User: The target is a tyrosine-specific protein phosphatase domain-containing protein from unclassified Acidobacteriota. Which site does this nanobody address?

Target: MSFDRVTELVWVGSRVASRDDYRRLCAQGIRACVDMKQEGADPWAFEAFLWLPTPDHEPPTEIHLRLGVAFLRECEAEGLPVFVTCQAGVGRSPTLVLAHLLSGRFREAGVQTALEFLRARRPLVRPSPGQIEAARRAASGLGETSPSLDPVAPGTS

Starting nanobody: QVQLVESGGGLVQAGGSLRLSCAVSGRIDSNYAMGWFRQAPGKEREFVAGISLRTGSTYVADSAKGRFTISRDNAKNSVYLQMDSLKPEDTALYYCAAARNVPVSRITDVAFYDYWGQGTQVTVSS

This is the structural model for those sequences.
């Protein structure tokens, strides 16, 4: 099992295949999970669990990416560390994390920059061109993070 | 976990100097970069200066080249911004920031910085 921290609260990695794998994630303070394997969900005892079944090597659906980003946004707003997983943690789960980054932190910086950020933290990340395009398309429809709190500083947005 | 606390801001006459300090609490290693960013009223936060902890290489924004110098003191776990020849345009809230596993090509990119201080105000009067 391998897993990496991408942002303060969002982690990405391979399948939670055993009780020991689950305990390692808990030791990092992880409390929520998004599982993207069509072949089966591994919910263990996570406090919040979202299953977005995606066939291996295929792009997640737009609906799944929207639901996944909403889940990640809510976890971040609540300070809840969340793990995004598929089988190898290379394609499907990084696609959701990429969509999340593009819908917020990297909205202006774009796909190449967001993917560089993600791969700098998990070098194993290798989403297909179709997966990258699905993430970009889903993110363009979502806008900025929810909840949306504008800075109180004058003249900035 | 990394925490950053800036100090050294204040009011200074144009042409004067200030030295900003950033105290780093927690452990950082050679895979980090440290940066100074600033935000003036009505403007977006912008890169001022950065240092790669892996190479010691420094980077300074064009608007500050020849006037500002970034340095570090490993013994004190601190990063400094020496600001000379200050102009009214330098008036801003100055932030210290740290980025984990940042590529050198992205050291100027605000989006890559994970940890931020609360900022210290620099005001340059004409």
């Amino acid at each position: 099992m391998s897993f990496d921290r991408v942002t303060e609260l969002v982690w990405v990695g391979s399948r939670v295949a055993s009780r020991d794998d689950y305990r390692r994630l808990c030791a990092q303070g992880i409390r929520a999970c998004v599982d993207m394997k069509q072949e089966g969900a591994d919910p263990w005892a996570f406090e919040a669990f979202l299953w977005l079944p995606t066939p291996d090597h295929e792009p997640p659906t737009e609906i799944h990416l929207r639901l996944g980003v909403a889940f990640l946004r809510e976890c971040e707003a609540e300070g809840l560390p969340v793990f995004v997983t598929c089988q190898a943690g290379v394609g499907r789960s990084p696609t959701l994390v990429l969509a999340h980054l593009l819908s917020g932190r990297f909205r202006e910086a774009g796909v190449q920059t967001a993917l560089e950020f993600l791969r700098a933290r998990r070098p194993l990340v290798r989403p297909s061109p179709g997966q990258i395009e699905a993430a970009r398309r889903a993110a363009s429809g979502l806008g900025e993070t929810s909840p949306s709190l504008d800075p109180v500083a004058p003249g900035t947005s | 976990q990394v925490q950053l606390v800036e100090s050294g801001g204040g009011l200074v006459q144009a042409g004067g100097s200030l030295r900003l300090s950033c105290a780093v609490s927690g452990r950082i290693d050679s895979n980090y970069a440290m940066g100074w960013f600033r935000q003036a009223p009505g403007k977006e936060r912008e890169f001022v200066a950065g240092i790669s902890l892996r190479t010691g290489s420094t980077y300074v924004a064009d608007s500050a080249k020849g006037r500002f110098t970034i340095s570090r003191d490993n013994a004190k776990n601190s990063v400094y911004l020496q600001m000379d020849s200050l102009k009214p345009e330098d008036t801003a809230l100055y932030y210290c920031a740290a980025a984990r596993n940042v590529p050198v090509s992205r050291i100027t990119d605000v989006a890559f910085y994970d940890y931020w201080g609360q900022g210290t105000q620099v005001t340059v009067s004409s």

Model: Its CDR3 loop meets the target helix carrying Thr113, Glu116, Phe117, Ala120 and Arg121, along with target Arg5 on a strand and Arg105 and Phe106 in a loop. All structures and outcomes here are computed, not measured. Numbering is sequential along each chain, and each step modifies the parent, the best design so far.

User: Step 1 is R100F/Y113E/D114G. Binder Arg100 and Tyr113 hydrogen-bond to target Arg5 and Arg105 respectively, while Asp114 forms salt bridges with target Arg105 and Arg121. What happens?

Model: It ranks far worse, with no reliable pose. Losing both salt bridges is a plausible cause, though the three changes cannot be separated.

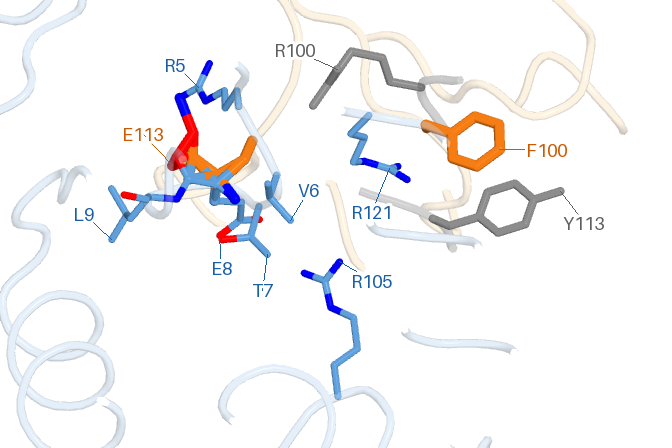
R100F and Y113E near target Arg5, Arg105 and Arg121, with old side chains gray, new ones orange and target residues blue. In every panel, a dashed line is a polar contact in that particular model; only those that persist from model to model count as bonds in the text.

User: What about F112Y? Binder Phe112 nestles among target Phe106, Thr113, Glu116 and Phe117.

Model: It scores far below the parent and cannot be placed with confidence. The added hydroxyl may be costly to bury in this partly nonpolar pocket.

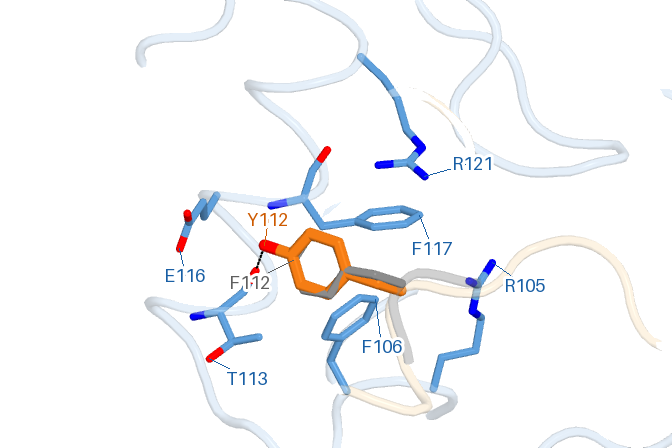
F112Y among target Phe106, Thr113, Glu116 and Phe117.

User: And A111L? Binder Ala111 touches target Phe106 and makes a backbone hydrogen bond to target Arg105.

Model: This ranks better and becomes the parent. Both contacts persist, and leucine probably covers more of the aromatic ring, although binder Arg106 and Phe112 lose some packing.

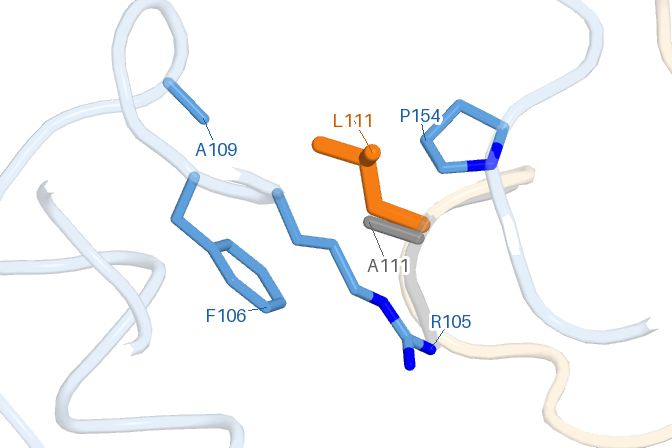
A111L beside target Arg105 and Phe106.

User: Next is R100M. Binder Arg100 sits near the positive charge of target Arg5.

Model: It scores above the parent and is kept. Methionine lies against target Arg5 and Thr7, while binder Asn101 gains hydrogen bonds to target Ala120 and Arg121. Trading charge repulsion for packing likely helps.

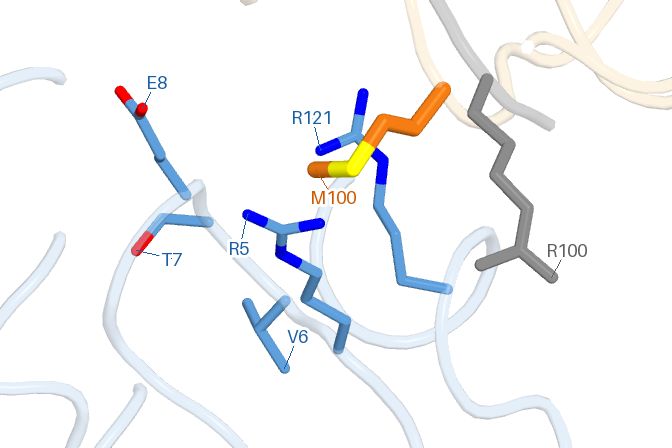
R100M beside target Arg5 and Thr7.

User: How does F112L fare? Binder Phe112 now rests on target Thr113 and Phe117, with a backbone hydrogen bond to Arg121.

Model: It ranks far worse, and no convincing pose emerges. Leucine is hydrophobic too, but probably cannot fill the space as a flat ring does.

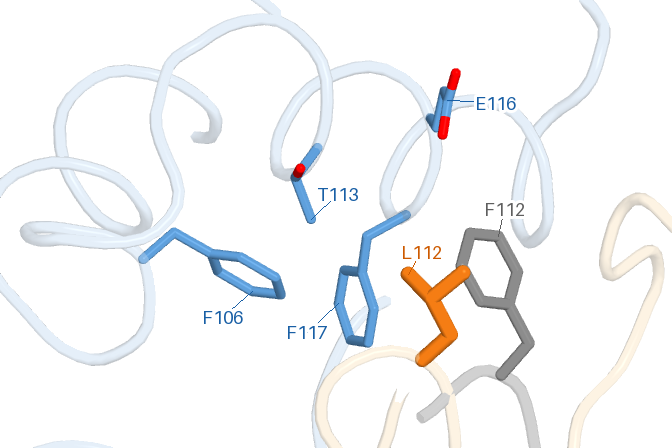
F112L near target Thr113 and Phe117.

User: Step 6 is L111I/F112W/Y115F. The old side chains touch target Phe106, the Thr113 and Phe117 pair, and Glu8, respectively.

Model: The combination ranks worse. Isoleucine stays on target Phe106, tryptophan spreads over Glu116, Phe117, Ala120 and Arg121, and phenylalanine meets Arg5 and Glu8. Binder Asn101, Pro103 and Arg106 each lose a contact, suggesting that the loop is displaced.

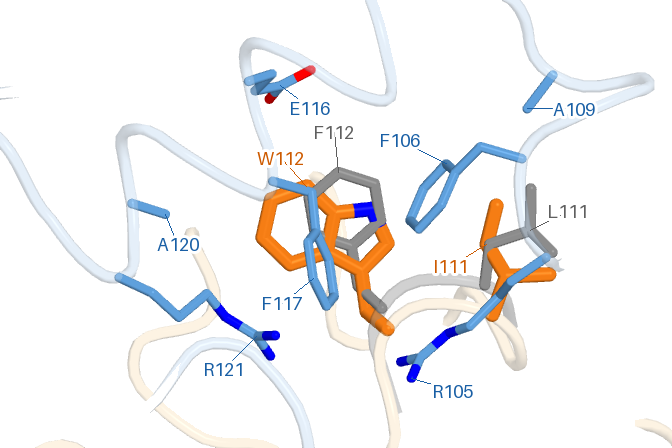
F112W and L111I near target Phe106, Phe117 and Ala120.

User: And F112W alone, replacing the ring that rests on target Thr113 and Phe117?

Model: That scores far below the parent. Tryptophan reaches target Ala120, which binder Asn101 and Pro103 no longer contact. The larger ring seems to crowd its neighbours off the helix.

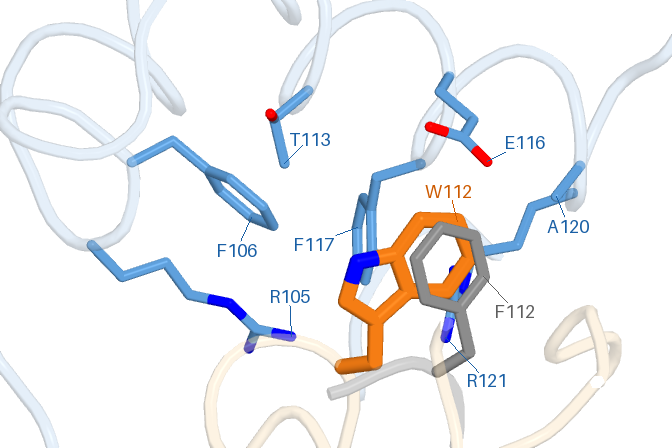
F112W beside target Glu116, Phe117 and Ala120.

User: What of A99F/D109S/L111V? Binder Ala99 grazes target Arg121, Asp109 grazes target Thr113, and Leu111 leans on target Phe106.

Model: Together they rank far worse. Valine contacts target Arg105 and Phe106, phenylalanine only brushes Arg121, and serine has no lasting partner. Binder Met100 loses its packing and Asn101 its bond to target Ala120, which may explain the drop without singling out one change.

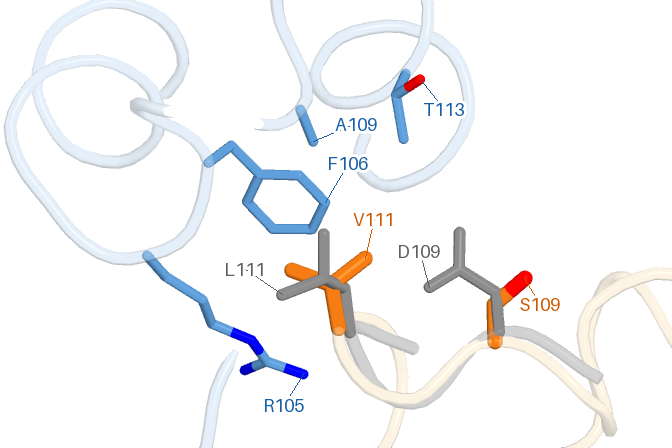
L111V and D109S near target Arg105, Phe106 and Thr113.

User: Step 9 is R106L. Binder Arg106 lies along the target helix, hydrogen-bonding to Thr113 and forming a salt bridge with Glu116.

Model: The variant scores far below the parent and has no dependable pose. Leucine can make neither polar interaction, so this position probably needs a hydrogen-bonding group.

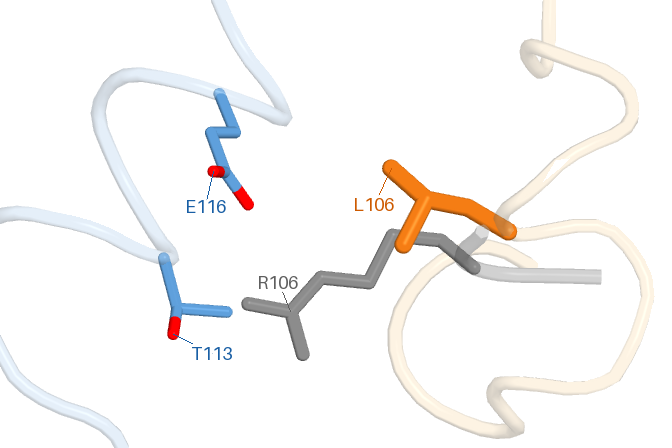
R106L beside target Thr113 and Glu116.

User: How about M100K, where the methionine contacts target Arg5 and Thr7?

Model: It ranks worse. Lysine merely skims target Arg121, and binder Asn101 loses both hydrogen bonds. A positive charge again appears unwelcome between the target's arginines.

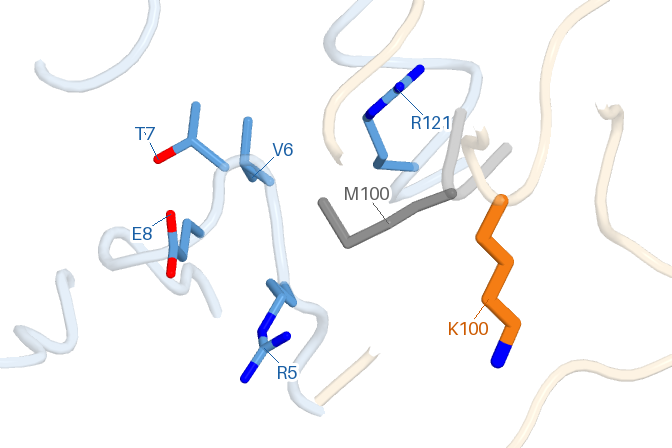
M100K near target Arg5, Thr7 and Arg121.

User: And D109N? Binder Asp109 has only marginal contact with target Thr113.

Model: It ranks better and is carried forward. Asparagine is just as marginal, and binder Arg106 loses its packing against target Glu116, so the contacts do not explain the gain.

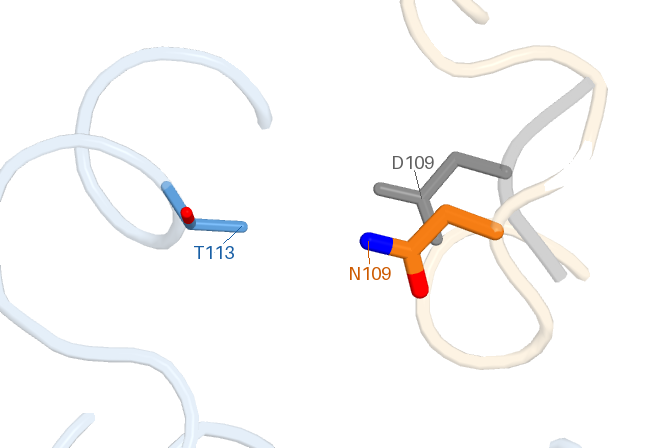
D109N near target Thr113.

User: Step 12 is M100W/R106H/V110T. Binder Met100 contacts target Arg5 and Thr7, Arg106 bonds to target Thr113 and Glu116, and Val110 has no consistent partner.

Model: This scores above the parent and replaces it. Tryptophan lies against target Arg5, Thr7 and Arg121, with hydrogen bonds involving backbone atoms to both arginines. Histidine hydrogen-bonds to target Glu116, while threonine stays unengaged. Binder Tyr115 gains a bond to target Arg5, though Asn101 loses some contacts. A broad aromatic ring suits arginine's flat end and may drive the gain, but this step does not isolate it.

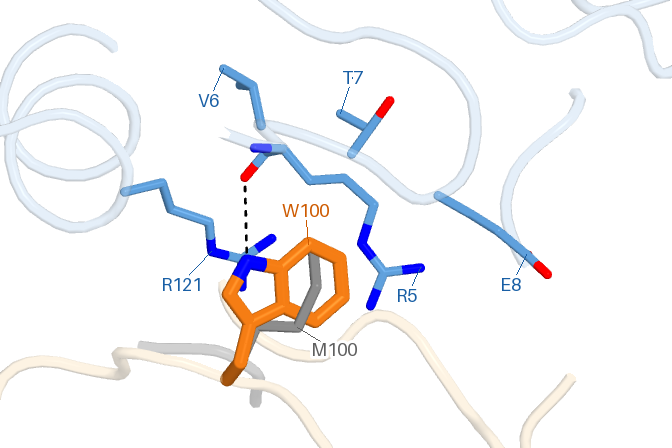
M100W among target Arg5, Thr7 and Arg121.

User: What does the reversal T110V do? Binder Thr110 makes no lasting target contact.

Model: It ranks about level, so the parent keeps threonine. Valine finds no partner either, suggesting that the previous gain comes from one or both of the other changes.

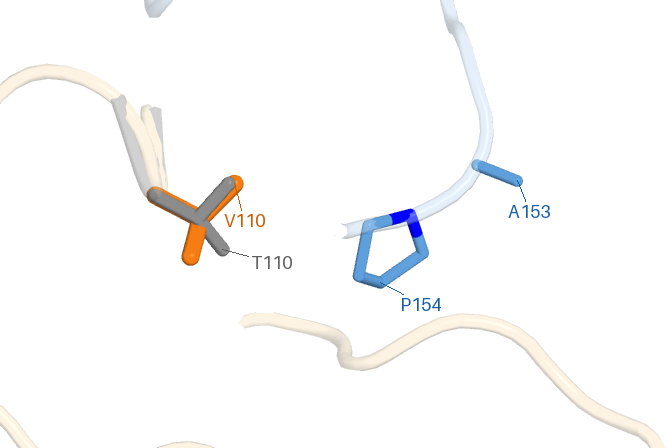
T110V with target Ala153 and Pro154.

User: Next is Y113K. Binder Tyr113 makes a backbone hydrogen bond to target Arg105.

Model: It ranks far worse, without a trustworthy pose. A backbone bond alone does not explain that. Lysine may repel the arginine, or tyrosine may support the loop's shape.

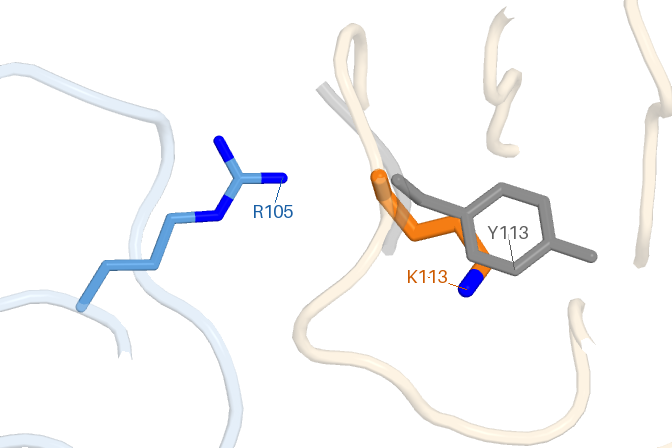
Y113K, laid onto the parent's pose, beside target Arg105.

User: And W100L? Binder Trp100 spans target Arg5, Thr7 and Arg121.

Model: Leucine scores below the parent. It retains only the contacts with target Arg121, probably because it lacks tryptophan's reach and hydrogen-bonding ring nitrogen.

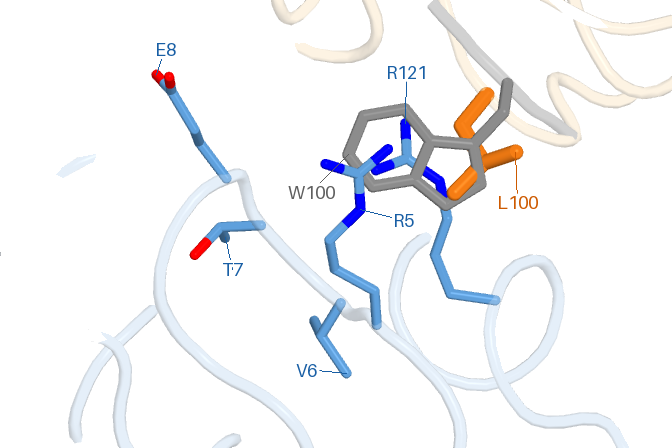
W100L near target Arg5, Thr7 and Arg121.

User: Step 16 is N101Q/N109F/Y115F. Binder Asn101 bonds to the backbone of target Ala120, Asn109 grazes target Thr113, and Tyr115 bonds to target Arg5 while touching Glu8.

Model: The trio ranks far worse and yields no clear pose. Removing the tyrosine hydroxyl and lengthening the amide could disrupt two hydrogen bonds, but any of the three might be responsible.

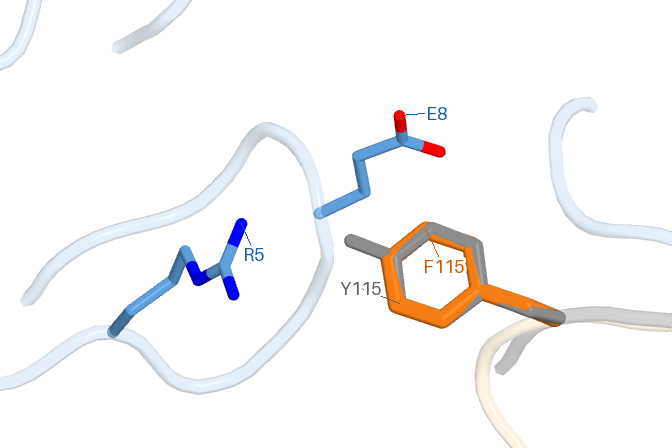
Y115F, laid onto the parent's pose, near target Arg5 and Glu8.

User: What about N101S, at the asparagine bonded to the backbone of target Ala120?

Model: It ranks worse. Serine preserves that bond and adds a backbone one to target Arg121, so the contacts leave the decline unexplained.

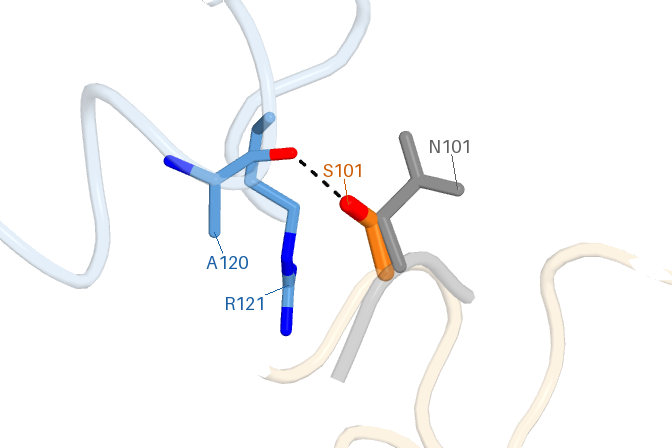
N101S beside target Ala120 and Arg121.

User: And N101Y, replacing the same partner of target Ala120?

Model: That scores far below the parent. Tyrosine presses against target Ala120 without the hydrogen bond, though it makes a backbone bond to Arg121. Binder Trp100 picks up target Val6, but it and Tyr115 each lose a hydrogen bond, suggesting that the bulk shifts the loop.

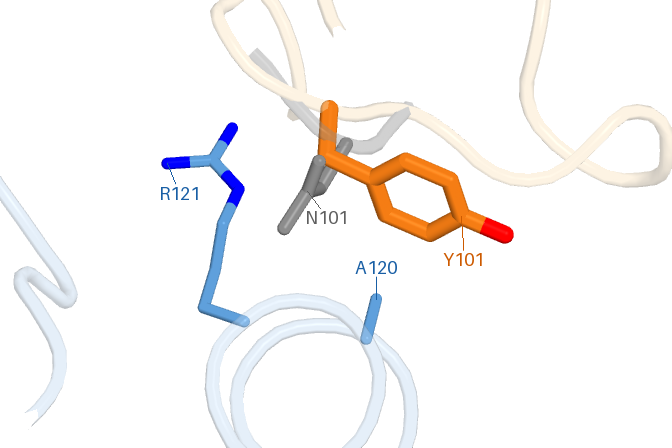
N101Y beside target Ala120 and Arg121.

User: Which design is best overall?

Model: The one from step 12, which carries R100W/R106H/D109N/V110T/A111L. It ranks far better than the start, and its predicted interface is confident.

Final nanobody: QVQLVESGGGLVQAGGSLRLSCAVSGRIDSNYAMGWFRQAPGKEREFVAGISLRTGSTYVADSAKGRFTISRDNAKNSVYLQMDSLKPEDTALYYCAAAWNVPVSHITNTLFYDYWGQGTQVTVSS

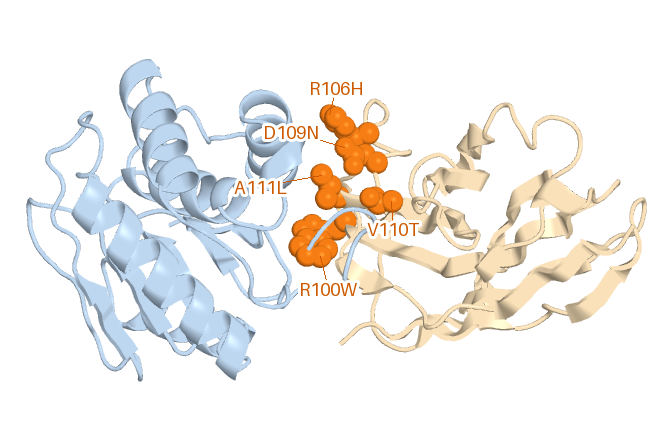
The final complex, with the target pale blue, the binder pale orange and side chains that differ from the start as orange spheres.

User: What does this target want from a binder?

Model: The predictions favor a large, uncharged side chain at binder position 100, particularly tryptophan, against target Arg5, Thr7 and Arg121. At binder position 112 they favor phenylalanine, which seems to fit the helix pocket closely: tyrosine, leucine and tryptophan all rank far worse. Leucine at 111 suits target Phe106, and asparagine at 101 suits the backbone of target Ala120.

Around these, the favored binder keeps a hydrogen-bond donor at 106 for target Glu116, Asp114 for target Arg105 and Arg121, and Tyr115 for target Arg5 and Glu8, although the last two are never changed alone. It also has Tyr113 and Asn109, for less evident reasons. The predictions disfavor positive charge at binder position 100, lysine at 113, leucine at 106, and extra bulk at 101 or 112.